Engineer: The target is an archaeal CoA-binding domain-containing protein, with this sequence: MHGDHAWLSAIRTVHVIGAGLNEDRPANRSFHDMREHGYRMVPVHPRDAGSSILGRPIMPHPWSSGDPEMFVLFLSPQIVLKEVRKWVIASRNIPFLWLQPGAESEEVRELLDSASLDYSAGKCWVTTSKGEGIVCDDPIPSLP

The starting minibinder is: GRFERFDLDPTTIVHVIEDGNGGYMFMIVLLKGDGEDDYDYYEIYDKEIEEKVKNFEEYTRYALREARRIIRELR

Backbone model:
Amino acid sequence: MHGDHAWLSAIRTVHVIGAGLNEDRPANRSFHDMREHGYRMVPVHPRDAGSSILGRPIMPHPWSSGDPEMFVLFLSPQIVLKEVRKWVIASRNIPFLWLQPGAESEEVRELLDSASLDYSAGKCWVTTSKGEGIVCDDPIPSLP
Amino acid sequence: GRFERFDLDPTTIVHVIEDGNGGYMFMIVLLKGDGEDDYDYYEIYDKEIEEKVKNFEEYTRYALREARRIIRELR
């Protein structure tokens, strides 16, 4: 599951969870950094929904479209736990989960493993997708 | 899917949402400060209402009424 990136080329739609309007936050910067990578990107942010990033409407909820293919999570570990637990209880069809550095914890990994969910941890979405290594050039600050 | 945003007051946002599977829900977002992450939110689902409403507009009327009730109880 981890380490081989061939499956990334099959992903067409990416939900960028936590991507709001604040350009000083990692989710917004990462959304901009990936603007020409070819993904159809859906920013998701409850506070900023109704506005747009790069012409893409910010959605209030991740399941506002059909079957999602991958979520990139720009959320604190505590929020990841809360959200994933809600998704499991609601029997959502949870796609592959990309945990950005700073979103993971031992408790998060244990939850995802126990729910048999597929995920990436320890790797930056942007640099990995571009083949530039797994570390972010713009360090993500303490979450949120 | 579709959604509509309602700013009920300077600190309260309601999103009324039709998800990708044709279901309905709403979210109440309570702003706590100026920071991007300074908010709480609540997700509300009601399967009985979902089955009874004939369209998004009818659900929206229910959602806003119920949201205002919930907000009063939180304050």

All structures here are computed rather than measured, as is every verdict on whether a substitution strengthens, weakens or maintains binding.

What happens when the binder takes Phe3→Glu, His15→Met, Asp34→Met and Glu36→Gln?

Analyst: It ranks far worse and cannot be placed reliably on the target. In the starting design, strand residues Phe3 and His15 lie against target Ala49 and Pro60, while loop residues Asp34 and Glu36 engage target Arg47 and Arg25, respectively. A charge at position 3 may suit that nonpolar patch poorly, but the effects cannot be separated.

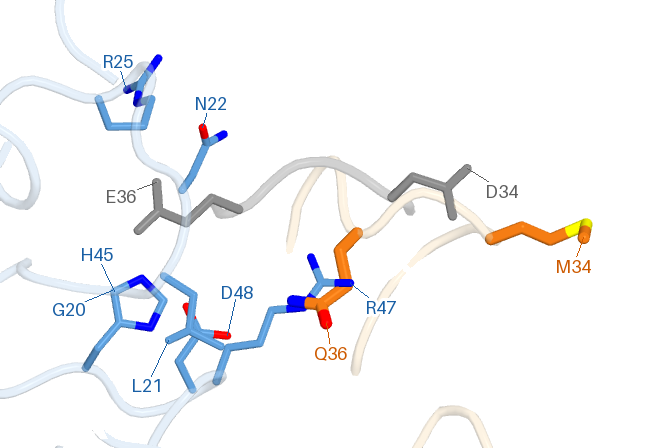
Glu36→Gln and Asp34→Met, overlaid on the earlier pose near target Arg25, His45 and Arg47, with old side chains gray, new ones orange and target residues blue. Each close-up shows one of several predicted models, with close polar atoms joined by dashes; a bond that most other predictions lack is treated as absent in the text.

Engineer: What about Arg5→Lys, Asp19→Thr, Gly35→Ser and Glu43→Asp?

Analyst: That ranks worse. Lys5 keeps the hydrogen bond to the backbone of target Ala49 but misses that of Arg47. Thr19 and Asp43 give up salt bridges to target Arg92 and Lys86. These losses may outweigh a new bridge from binder Asp40 to target Lys82.

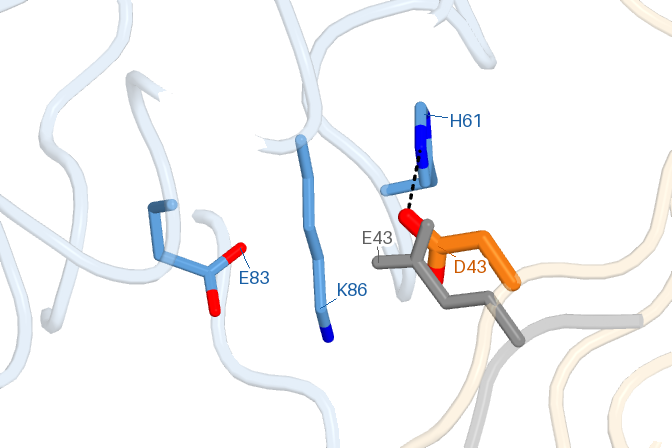
Glu43→Asp beside target His61, Glu83 and Lys86.

Engineer: And Val29→Trp, in the third strand?

Analyst: The design ranks far worse. Valine rests on target Pro46. Tryptophan also reaches target Arg47, but binder Tyr39 loses its packing on target His45 and Pro46, suggesting that the bulky ring crowds out its neighbor.

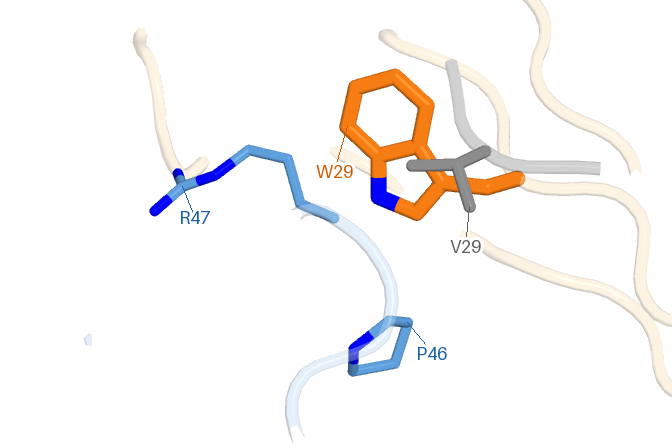
Val29→Trp beside target Pro46 and Arg47.

Engineer: How do Phe3→Leu, Val29→Ile, Leu31→Gln and Glu36→Asn fare?

Analyst: Far worse than the parent sequence, still the starting design. Leu3 touches only target Pro60, where phenylalanine also covered Ala49, Gly50 and Met59. Ile29 extends to target Arg47, and Gln31 hydrogen-bonds to that arginine instead of packing against it. Asn36 turns there too, leaving target Arg25 and His45. Reduced nonpolar coverage is one possible cause.

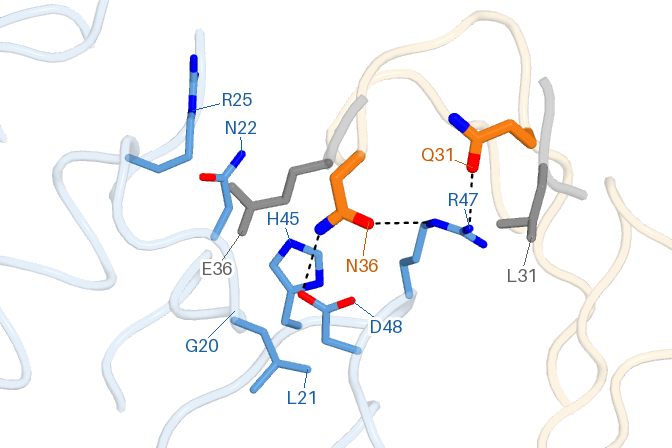
Glu36→Asn and Leu31→Gln near target Arg25, His45 and Arg47.

Engineer: What does Gly35→Ser do by itself?

Analyst: The ranking is about the same. This loop position keeps its backbone hydrogen bond to target Arg47, and serine adds one to target Arg25. Meanwhile, binder Glu36 loses its bonds to target Gly20 and His45, perhaps offsetting the gain.

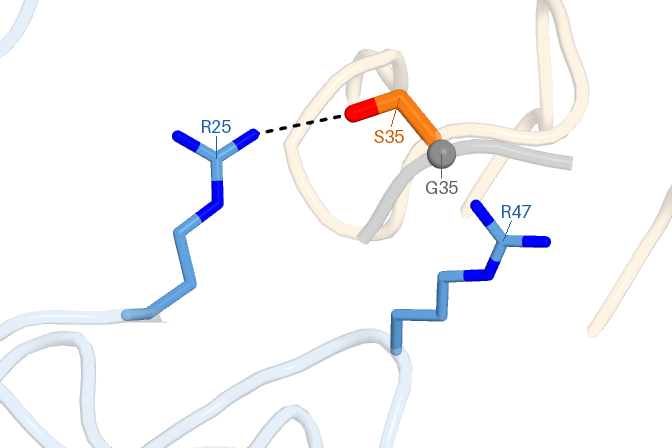
Gly35→Ser with target Arg25 and Arg47.

Engineer: And Gly35→Ala?

Analyst: It also ranks level. The backbone bond to target Arg47 survives, and binder Glu36 loses the same hydrogen bonds, now with nothing in exchange. Those bonds seem to matter little, and there appears to be room for a small side chain here.

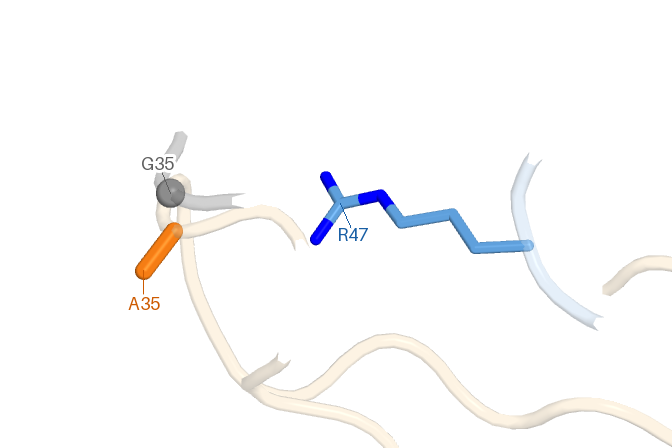
Gly35→Ala beside target Arg47.

Engineer: Suppose the binder has Phe3→Tyr, Glu36→Leu, Asp37→Phe and Glu43→Arg?

Analyst: It ranks far worse. Both loop acids paired with target Arg25, and their hydrophobic replacements find no lasting contact. Tyr3 loses target Met59. Arg43, in the fourth strand, pairs with target Glu83 but sits near the like charge of Lys86. Poorer charge matching may contribute.

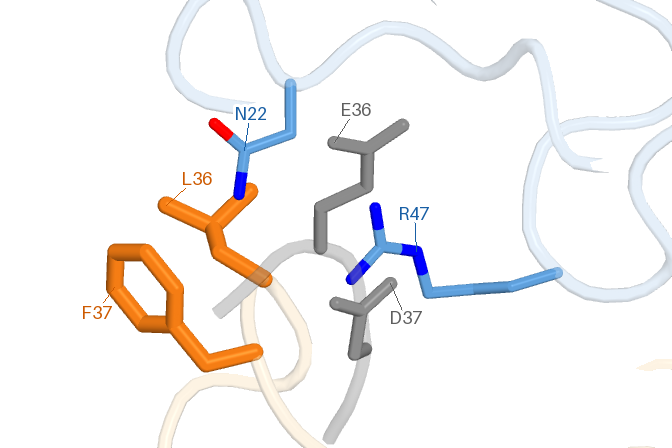
Glu36→Leu and Asp37→Phe near target Asn22 and Arg47, with the old binder overlaid on the new pose.

Engineer: What comes of Phe3→Tyr, His15→Leu, Ile17→Leu and Gly33→Trp?

Analyst: This round ranks far worse. Tyr3 hydrogen-bonds to the backbone of target Gly50 but again loses Met59, while Leu17 still lies on target Pro60. Leu15 cannot make histidine's hydrogen bond to the backbone of target Pro46, and Trp33 loses glycine's backbone bond to target Arg47. No one substitution can be blamed.

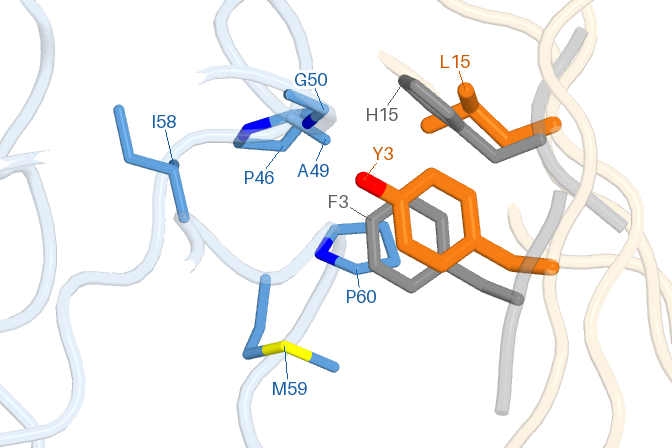
Phe3→Tyr and His15→Leu near target Pro46, Ala49, Gly50 and Pro60.

Engineer: What about Glu43→Asn alone?

Analyst: The rank hardly moves. Asparagine gives up the packing on target His61 and the salt bridge to Lys86, but also removes a negative charge near target Glu83. That relief, with a new bridge from binder Asp40 to target Lys82, may balance the losses.

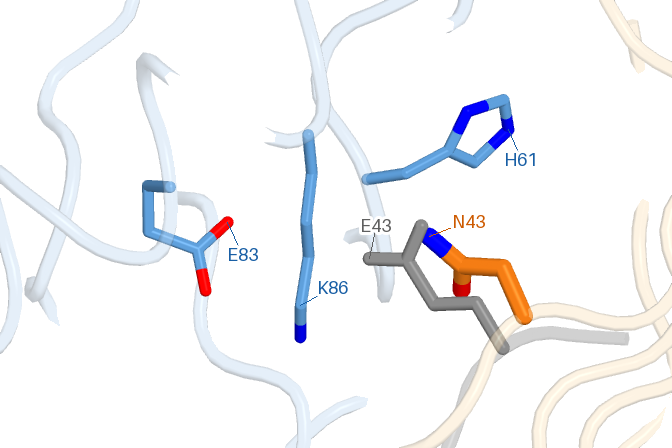
Glu43→Asn with target His61, Glu83 and Lys86.

Engineer: And Arg5→Gly, in the first strand?

Analyst: That one ranks worse. Arginine hydrogen-bonds to the backbone of target Arg47 and Ala49, while glycine has no side chain to reach them. Those bonds probably help, though glycine may also destabilize the strand.

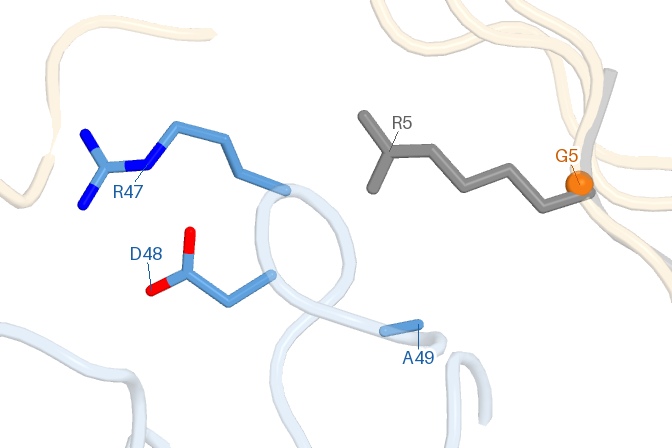
Arg5→Gly beside target Arg47, Asp48 and Ala49.

Engineer: How does Glu36→Asn do on its own?

Analyst: It ranks on a par with the parent sequence. Glutamate's contacts with target Gly20, Asn22, Arg25 and His45 vanish, and asparagine merely grazes Arg47. Escaping the like charge of target Asp48 may compensate. Either way, this substitution alone does not explain the fourth round's drop.

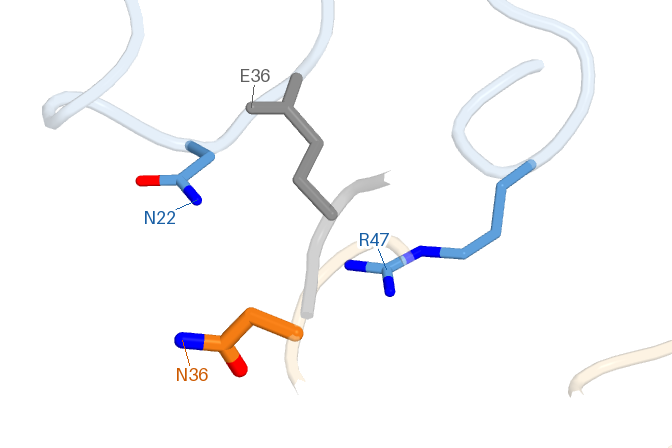
Glu36→Asn near target Asn22 and Arg47, with the old binder overlaid on the new pose.

Engineer: What about Phe3→Arg, Gly35→Val, Glu36→Tyr and Asp37→Glu?

Analyst: Together they rank worse. Arg3 keeps only target Met59 from phenylalanine's patch, and Val35 loses the backbone bond to target Arg47. Tyr36 retains just the packing on target Asn22, while Glu37 preserves the salt bridge to target Arg25. Uncovering the nonpolar patch may again play a part.

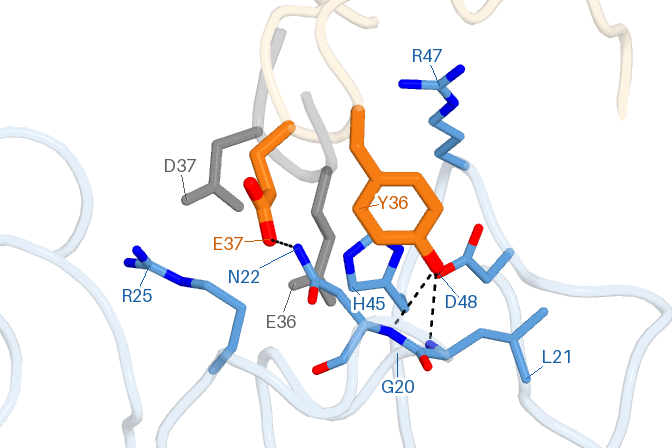
Glu36→Tyr and Asp37→Glu near target Asn22, Arg25 and His45.

Engineer: And Met25→Phe, in the third strand?

Analyst: It ranks better and becomes the parent sequence. Both side chains pack on target His61, so the contacts alone don't explain the gain. A flat, rigid ring may fit against histidine better than flexible methionine does.

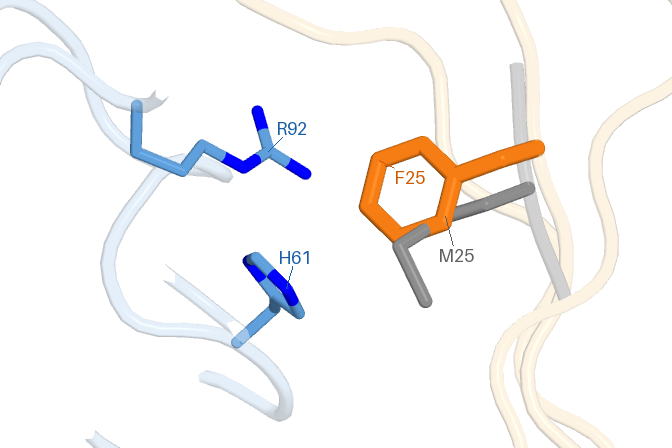
Met25→Phe with target His61 and Arg92.

Engineer: What does Gly20→Asn do in that background?

Analyst: The ranking stays about the same, so it is not kept. In this parent sequence, the loop glycine only brushes target Trp63. Asn20 packs against it and makes hydrogen bonds to the backbone of both Trp63 and target Gly66, yet these extra contacts bring no clear predicted benefit.

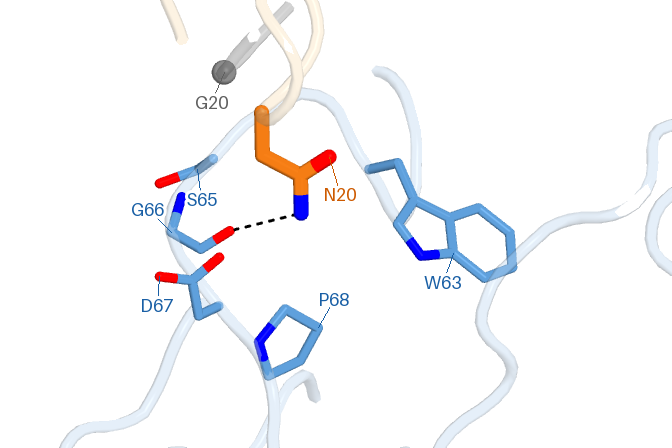
Gly20→Asn near target Trp63 and Gly66.

Engineer: And His15→Asn, Gly20→Asn, Gly23→Asn and Asp46→Ile together?

Analyst: This combination ranks better, and all of it carries forward. Asn15 keeps histidine's hydrogen bond to the backbone of target Pro46 and its packing on Pro60, but leaves Ala49. Asn20 repeats its contacts from the previous round. Positions 23 and 46 have no stable target contact before or after, so they might act through the binder's fold. Gly20→Asn was neutral alone, and the gain cannot be assigned to any one substitution.

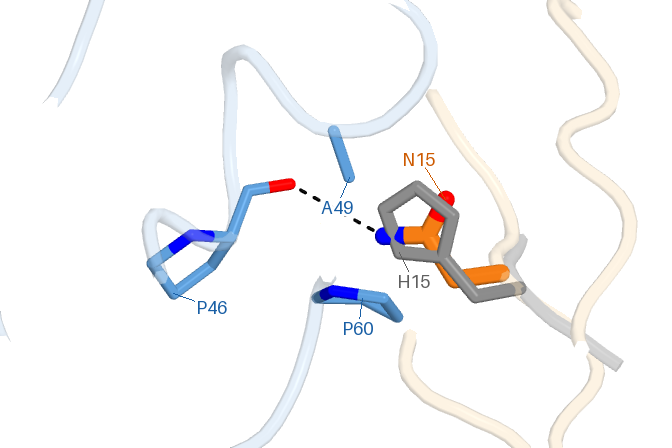
His15→Asn with target Pro46, Ala49 and Pro60.

Engineer: What about Arg2→His, Ile13→Ala, Glu36→Leu and Tyr41→Glu?

Analyst: The result ranks far worse. Positions 2 and 13 had only glancing contacts. Leu36 loses the bonds glutamate now makes to target His45 and Arg47. In the fourth strand, Tyr41 packed on target Pro46 and hydrogen-bonded to Glu83, whereas Glu41 keeps the proline contact but sets acid against acid. That repulsion plausibly contributes.

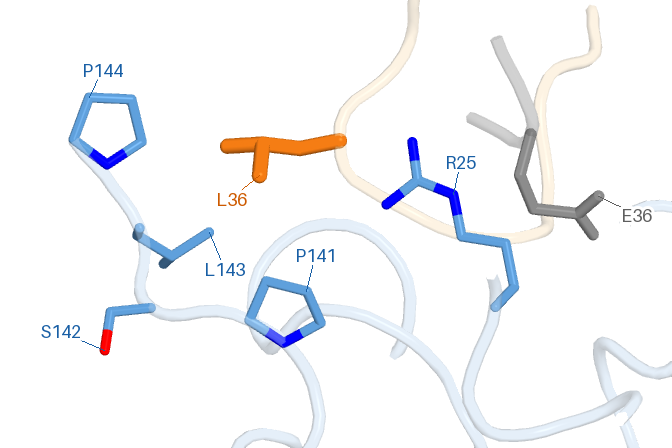
Glu36→Leu near target Arg25 and Leu143, with the old binder overlaid on the new pose.

Engineer: Which design comes out best overall?

Analyst: The one carrying Met25→Phe, His15→Asn, Gly20→Asn, Gly23→Asn and Asp46→Ile. It ranks far better than the start, and its interface is predicted with confidence.

Its sequence is: GRFERFDLDPTTIVNVIEDNNGNYFFMIVLLKGDGEDDYDYYEIYIKEIEEKVKNFEEYTRYALREARRIIRELR

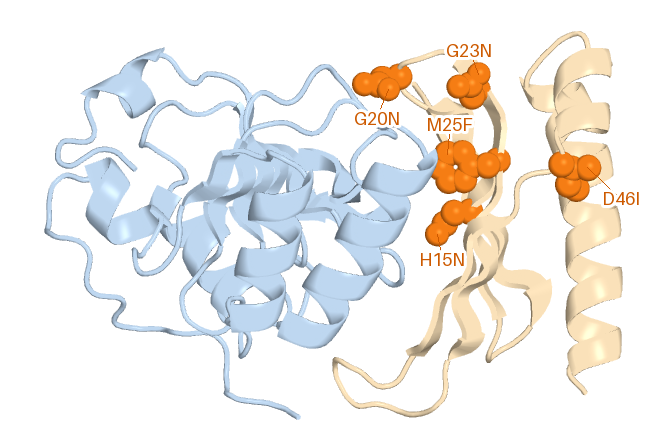
The final complex, with the target pale blue, the binder pale orange and side chains that differ from the start as orange spheres.

Engineer: So what does this target want from a binder?

Analyst: The predictions favor binder strands that cover target Pro46, Pro60 and His61 with well-fitted nonpolar side chains. The clearest evidence supports phenylalanine at binder position 25 and compact valine at 29. Phe3 and Tyr41 also look worth keeping, though they were replaced only alongside other residues.

The favored design also bonds to the target's backbone, through Arg5 and a polar residue at 15. At the edges, binder Asn20 meets target Trp63, and Asp19 pairs with target Arg92. Other positions are more forgiving: taken singly, serine or alanine at 35 and asparagine at 36 or 43 leave the ranking about the same.

The predictions argue against tryptophan at 29 and glycine at 5 and, less certainly, against hydrophobic residues at 36 or an acid at 41 facing target Glu83.